Tuning a minibinder against a bacterial thioesterase domain protein

The target was a bacterial thioesterase domain-containing protein. Its binding site combined helices bearing hydrophobic and positively charged side chains with an acidic stretch of loop and strand.

Target sequence: MTTPPDEKFTDLIRKIMPFCDVLGLSVISATPQRVEATADWAEERTTVFGGLHGGYIMAIADSVGALCASQNLPEGAETSTIESKTNFLRPVTGGTVTIVATPIHVGRTTIVVQTAITRDDGKSVSLTTQTQAVTGPT

The starting design was a helical minibinder of 92 residues: SDEAARQRRLDASFYQRGLMRALQLRQRQREASKRASGLPEGVPMPRAEAEAIIERAGEEARAKVPEASPEAVAAFRRLARLFLDRRVDPNQ

This is the structural model for those sequences.
């Protein structure tokens, strides 16, 4: 049994991170330990072969991972991406994907987040590891 | 005009910083409440605690973007209240 996205929280996240609105991300939950979101397959998000574009997959992983990192920042700090690497494992040709970000390392100057994307049949789509800089006053 | 566009960018920066900070403070409060009481995540926050978070987030965002318009500050408070009002908490 899966928890549906929360419409009002999704609206808030899309105001905080406007690219999430462009990407069509919906948010189930966001805690420092785990961010869970969804995105739908759509024709405008595909390659010529009908699967979700790799760049779109990278963008939704980056956004959810950044939200996760933001929940782990020291007071007054901000974050930006230093590096992101995605392994593409399976195509998405329809339905809804689930995006789950968890922190792997939370340090004074860097946060590393791992984000897994899964199809609605339970099979892995991609795995992203991204390193976030921690900047600004602490 | 260019001045209006610049003001819109300053106001957007204030909104984004303030709302993100309010989210962070809410999550810290929920973690602290969970440790202190053992209650499940999603227990509604008292109104006074929600208002304290809004004030703190707004002050921190004003420190980063002092040029934010009064309209942006008011809109931030309204949106943050809607989010922190327990009738709309997405983690329930």
């Amino acid at each position: 049994m899966t928890t549906p996205p929360d419409e009002k929280f999704t609206d808030l996240i899309r105001k905080i991170m406007p690219f999430c609105d462009v990407l069509g991300l919906s948010v189930i939950s966001a805690t420092p330990q785990r961010v869970e979101a969804t995105a739908d397959w759509a024709e405008e998000r595909t390659t010529v072969f009908g699967g979700l574009h790799g760049g779109y997959i990278m963008a939704i992983a980056d956004s959810v991972g950044a939200l996760c990192a933001s929940q782990n920042l020291p007071e007054g700090a901000e974050t930006s991406t230093i590096e992101s690497k995605t392994n593409f494992l399976r195509p998405v040709t329809g339905g809804t994907v689930t995006i789950v970000a968890t922190p792997i390392h939370v340090g004074r100057t860097t946060i590393v987040v791992q984000t897994a994307i899964t199809r609605d049949d339970g099979k892995s789509v991609s795995l992203t590891t991204q390193t976030q800089a921690v900047t600004g006053p602490t | 005009s260019d001045e209006a566009a610049r003001q819109r960018r300053l106001d957007a920066s204030f909104y984004q910083r303030g709302l993100m900070r309010a989210l962070q403070l809410r999550q810290r409060q929920r973690e602290a409440s969970k440790r202190a009481s053992g209650l499940p995540e999603g227990v509604p926050m008292p109104r006074a605690e929600a208002e304290a978070i809004i004030e703190r987030a707004g002050e921190e965002a004003r420190a980063k973007v002092p040029e934010a318009s009064p309209e942006a500050v008011a809109a931030f408070r309204r949106l943050a209240r809607l989010f922190l009002d327990r009738r709309v908490d997405p983690n329930q």

All structures and shifts in binding described here were computed, and none was checked by experiment. Each step altered the working design, meaning the best variant so far.

Step 1 made the change L19R in the binder's first helix, and the predicted effect was negative. Leu19 had rested against the target's Leu12 and Ile16, whereas the arginine variant could not be placed reliably. A charged group was probably a poor match for this oily patch.

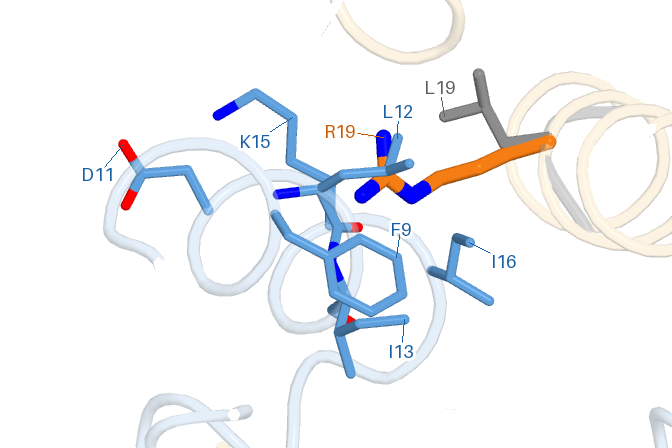
L19R overlaid on the earlier complex near target Leu12 and Ile16, with the old side chain gray, the new one orange and target residues blue. Here and below, any dashes link polar atoms that lie close in one sampled model; the text follows the consensus of the predictions, so the two can differ.

Step 2, E60L in the second helix, was predicted to stabilize the complex greatly. Glu60 had sat close to the target's Glu75, and leucine likely relieved that repulsion while lying against the same residue. The binder's Arg21 also traded its salt bridge to Glu75 for hydrogen bonds to the backbone of target Gly76 and Ala77. This became the working design.

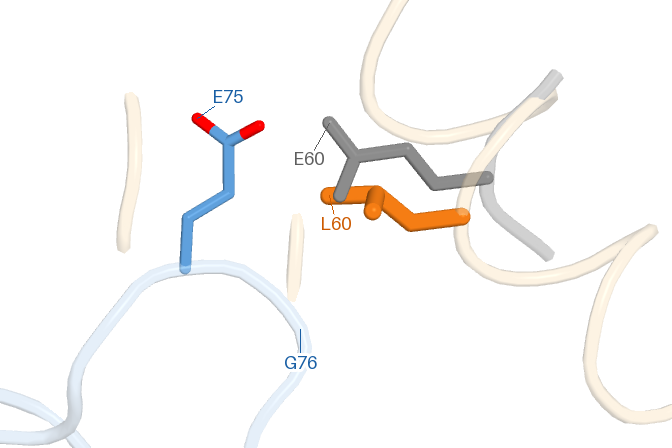
E60L beside target Glu75 and Gly76.

Step 3 tried R17D in the first helix, which was expected to hurt badly. Arg17 had formed a salt bridge with the target's Glu78, so aspartate presumably turned attraction into repulsion. No dependable model of the complex emerged, and arginine stayed.

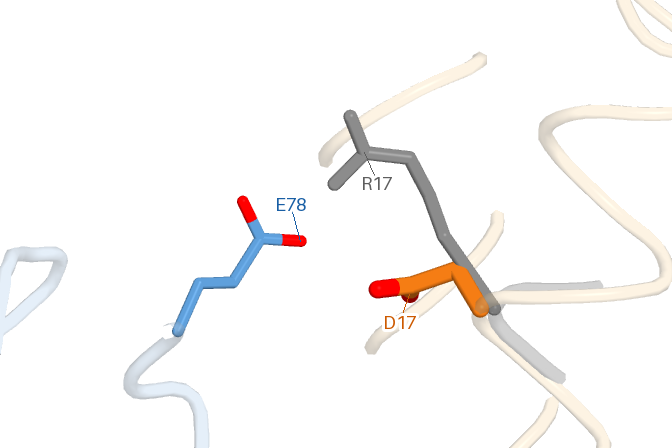
R17D overlaid on the earlier complex, with target Glu78.

Step 4 tested R17Y at the same position, with a strongly negative predicted effect. The binder's placement was again uncertain. Since neutral tyrosine also fared poorly, losing the positive charge opposite Glu78 seemed enough to explain both results.

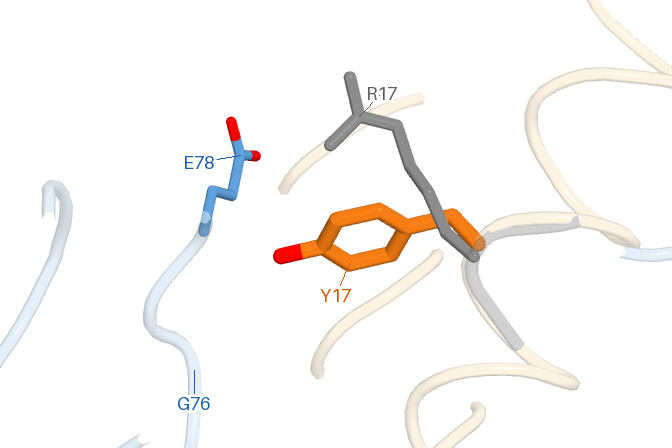
R17Y near target Gly76 and Glu78.

Step 5 paired Q16R with R28K, both in the first helix, and was predicted to destabilize the complex. Arg16 touched the target's Ile16 and Pro18 as glutamine had, and Lys28 preserved the hydrogen bond to the backbone of target Leu73. These contacts did not explain the decline, and the pair was dropped.

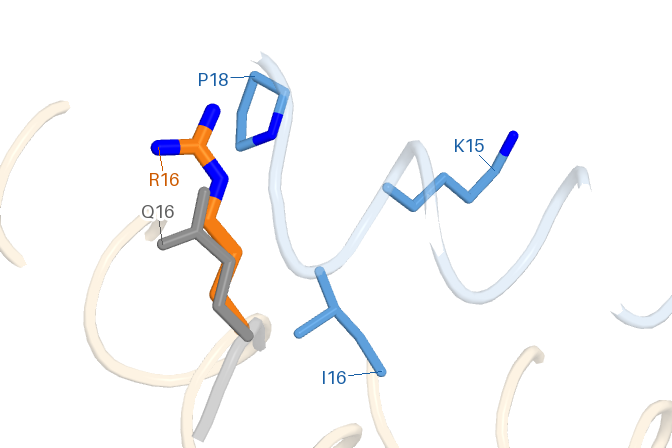
Q16R with target Lys15, Ile16 and Pro18.

In step 6, the first-helix change Y15L was expected to hurt considerably. Tyr15 had lain against the target's Lys15, and with leucine there was no convincing bound arrangement. An aromatic ring may cover lysine's long side chain in a way that the smaller leucine cannot. Tyrosine remained.

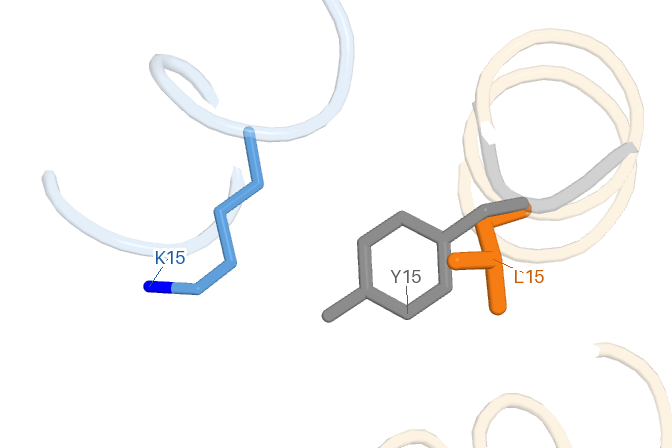
Y15L overlaid on the earlier complex, next to target Lys15.

Step 7 introduced R21F in the first helix, and the predicted effect was positive. Arg21 had bonded to the backbone of target Gly76 and Ala77 and formed a salt bridge with Glu78. Phenylalanine gave up those polar links and settled against Gly76 and Glu78, while the binder's Arg17 and Lys64 also came to lean on Glu78. Glycine leaves the backbone exposed, which may suit a flat ring. The change was carried forward.

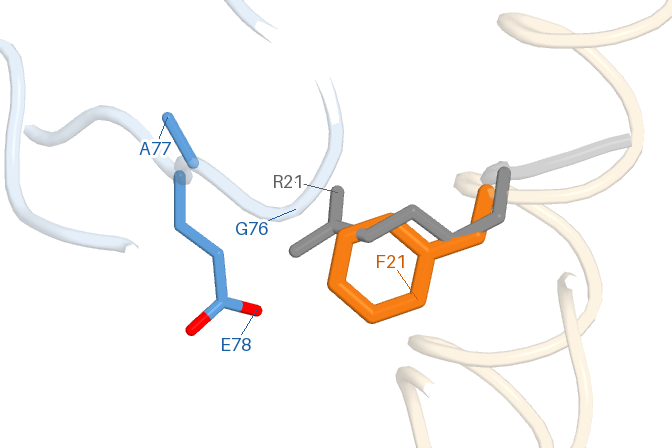
R21F alongside target Gly76, Ala77 and Glu78.

Step 8 combined M20I in the first helix with R86D in the third, and the pair was expected to hurt. Ile20 retained methionine's contacts with target Ile16 and Ser70. Asp86 replaced a like-charge encounter with target Lys8 by a salt bridge, though the binder's Lys64 lost touch with Glu78. The cause of the decline was unclear, and neither change was kept.

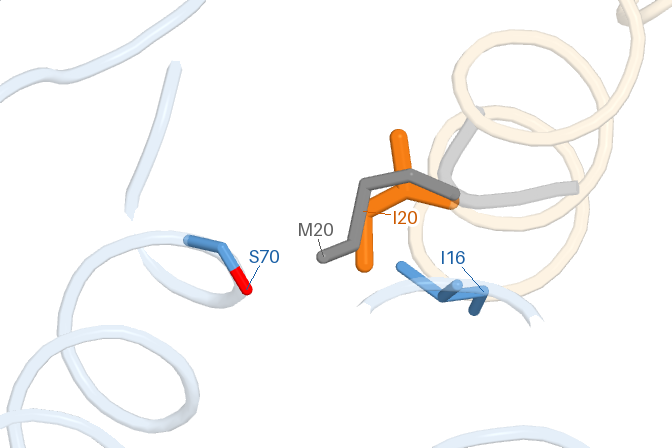
M20I with target Ile16 and Ser70.

Step 9, Q16L with R86E, was predicted to destabilize the complex severely. The binder's Gln16 had touched target Ile16, and Arg86 had been near Lys8. Leucine and glutamate looked like sensible partners for those residues, yet the variant had no trustworthy placement to show which was responsible. It was set aside.

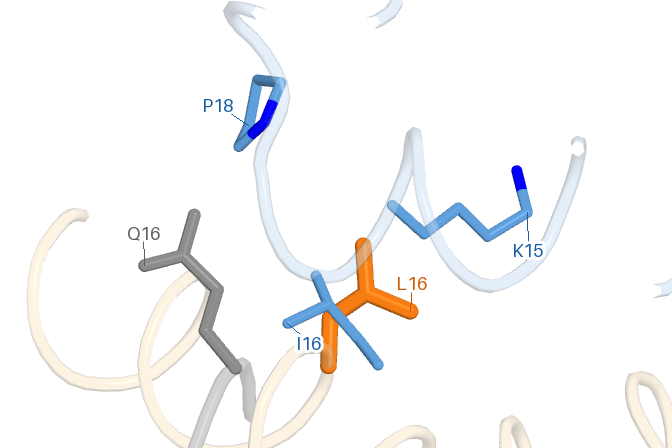
Q16L overlaid on the earlier complex, near target Lys15, Ile16 and Pro18.

Step 10 took R28K alone, and its predicted effect was neutral. Lysine held the hydrogen bond to the backbone of target Leu73 but lacked arginine's contact with Glu75. Arg28 stayed. The result pointed toward Q16R as the cost in step 5, although the working design had changed since then.

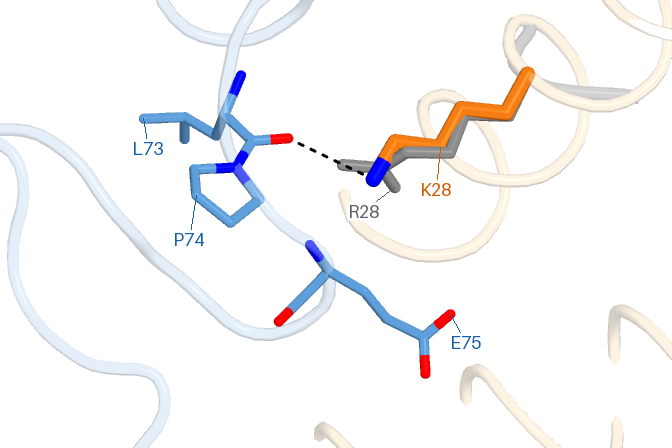
R28K by target Leu73, Pro74 and Glu75.

Step 11 placed F83H in the third helix and left predicted binding about the same. Phe83 had contacted the target's Phe9 and Leu12, while histidine reached only Leu12. Elsewhere, the binder's Gln16 picked up target Pro18. The position appeared to tolerate a smaller, more polar ring, but phenylalanine was retained.

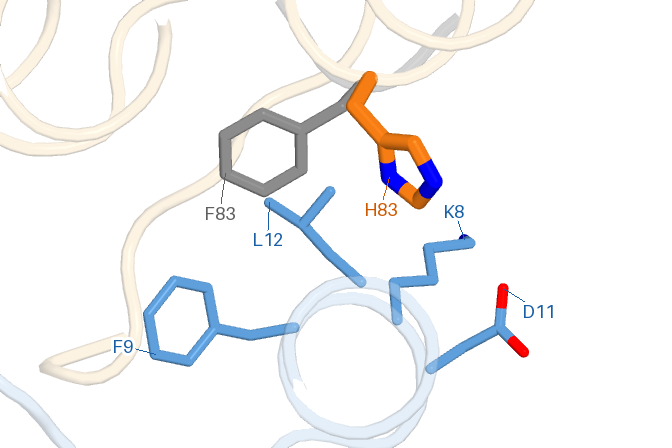
F83H near target Phe9 and Leu12.

For step 12, M20L together with F21R, the predicted effect was strongly negative. Met20 had nestled against target Ile16 and Ser70, and Phe21 against Gly76 and Glu78; the new contacts could not be modelled reliably. Reversing step 7 probably cost something, and branched leucine may have fitted less well than flexible methionine, but their shares could not be separated. Both changes were discarded.

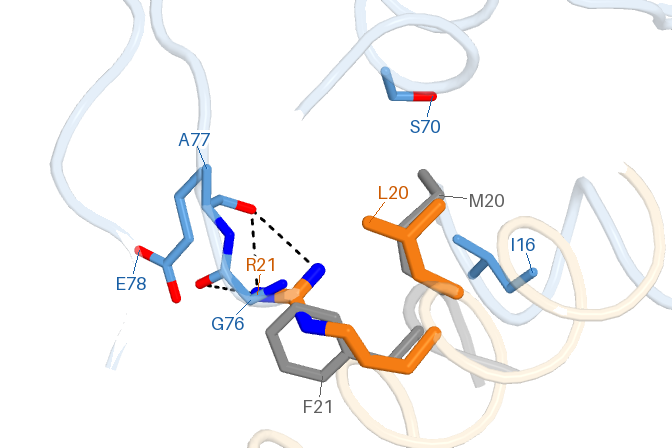
F21R and M20L with target Ile16, Ser70, Gly76 and Glu78.

Step 13 joined M20F to K64R in the second helix and was expected neither to help nor to hurt. Phe20 kept methionine's partners and extended to target Leu73 and Glu78. Arg64 added a salt bridge to Glu78, which lysine had merely touched, and a hydrogen bond to the Gly76 backbone. Losses elsewhere, including binder Leu60's contact with target Glu75, may have offset these gains. The working design stood.

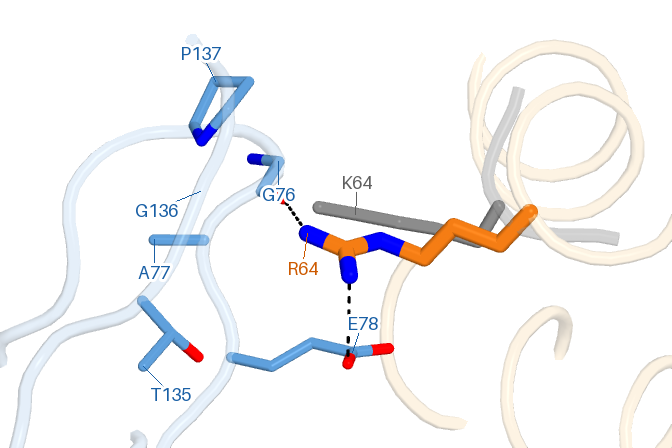
K64R among target Gly76, Glu78 and Pro137.

Step 14 brought L79D and L82D into the third helix and was predicted to stabilize the complex. Leu79 had leaned on the target's Lys15, and Leu82 had lacked a consistent partner. Now Asp79 formed a salt bridge with Lys15 and Asp82 with Lys8, while the binder's Lys64 and Arg86 paired with target Glu78 and Asp6, respectively. Better charge matching was the likely reason. Both changes were adopted, though neither was tested alone.

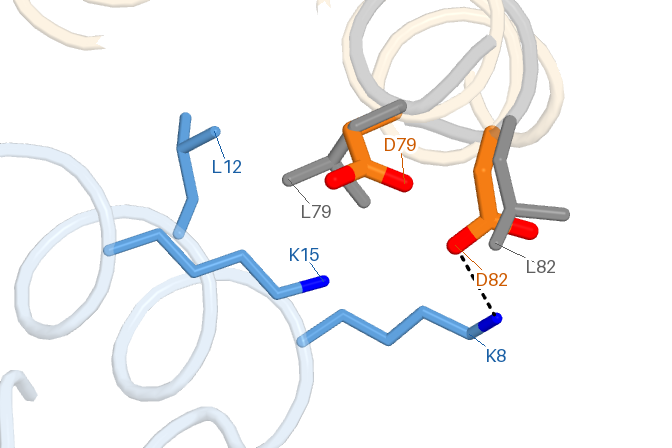
L79D and L82D with target Lys8, Leu12 and Lys15.

Step 15, R28Y, had no clear predicted effect. Like arginine, tyrosine hydrogen-bonded to the backbone of target Leu73, and it also touched Glu75 and bonded to its backbone. Every side chain tried here reached Leu73, which perhaps explained the tolerance. Arginine was left in place.

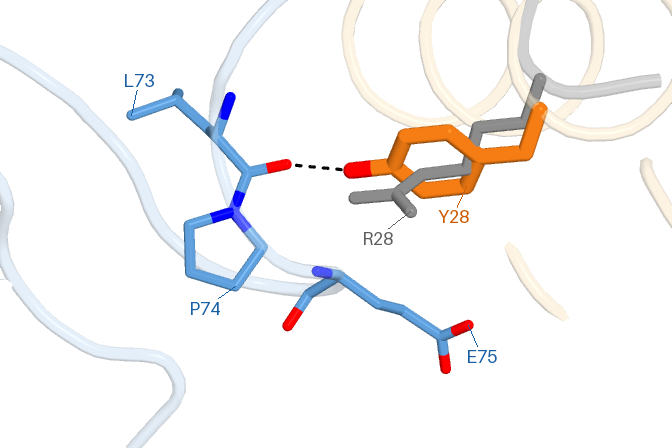
R28Y beside target Leu73, Pro74 and Glu75.

With Q24E in the first helix, step 16 left the expected stability essentially unchanged. Glutamate still touched the target's Ser70 but lost the hydrogen bond to its backbone, consistent with losing glutamine's amide donor. New contacts, such as binder Gln27 against target Gln71, may have compensated. The change was not kept.

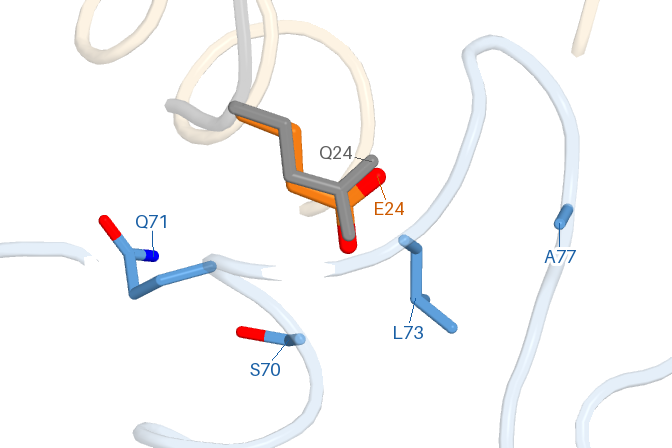
Q24E near target Ser70, Gln71 and Leu73.

Step 17 made R87Y in the third helix, which was expected to help. Arg87 had made no lasting contact with the target, and tyrosine only grazed Phe9, so the contacts offered little explanation. Removing a positive charge from the helix facing the target's lysines was one possible benefit. The change was kept.

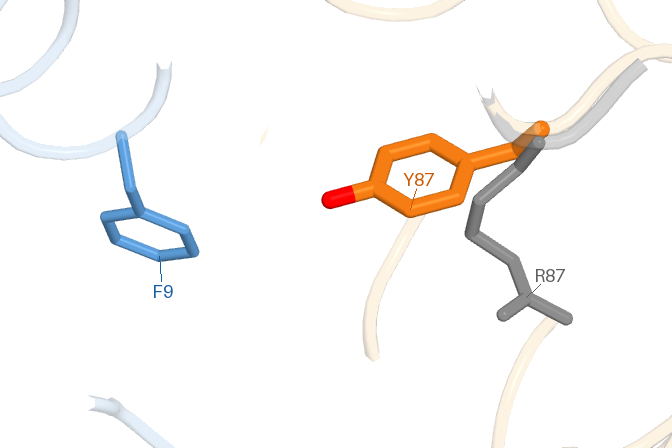
R87Y with target Phe9.

The best design overall carried R21F, E60L, L79D, L82D and R87Y, and was predicted to bind far better than the start.

Final sequence: SDEAARQRRLDASFYQRGLMFALQLRQRQREASKRASGLPEGVPMPRAEAEAIIERAGELARAKVPEASPEAVAAFRRDARDFLDRYVDPNQ

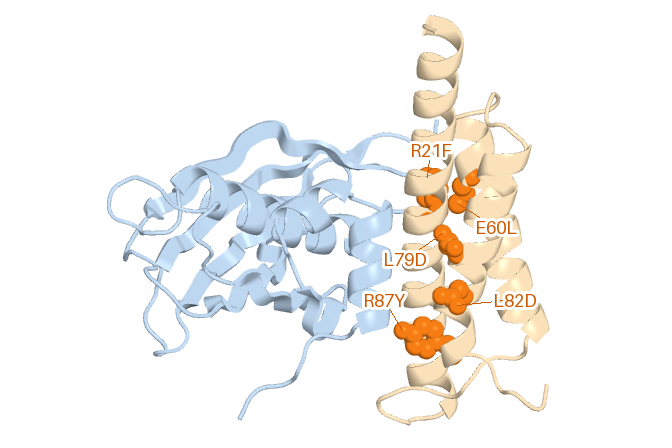
The whole final complex, with the target pale blue, the binder pale orange and side chains that differ from the start as orange spheres.

For this target, the predictions favored a hydrophobic center, with binder Leu19, Met20, Leu23 and Phe83 covering target Phe9, Leu12 and Ile16, and the ring of Tyr15 against target Lys15. Along the acidic stretch, they favored a positive Arg17 opposite Glu78, supported by Lys64, with an aromatic ring at binder position 21 and a nonpolar side chain at 60. Acidic residues at 79 and 82, taken together, suited the target's Lys15 and Lys8, and tyrosine was preferred to arginine at 87. Binder positions 24, 28 and 83 tolerated the substitutions tried.

The predictions argued against putting a charge at position 19, removing the charge at 17, swapping the ring at 15 for leucine, or leaving an acid at 60 beside target Glu75. Replacing Gln16, branched aliphatic residues at 20 and acids at 86 also deserved caution, although those were tested only alongside other changes.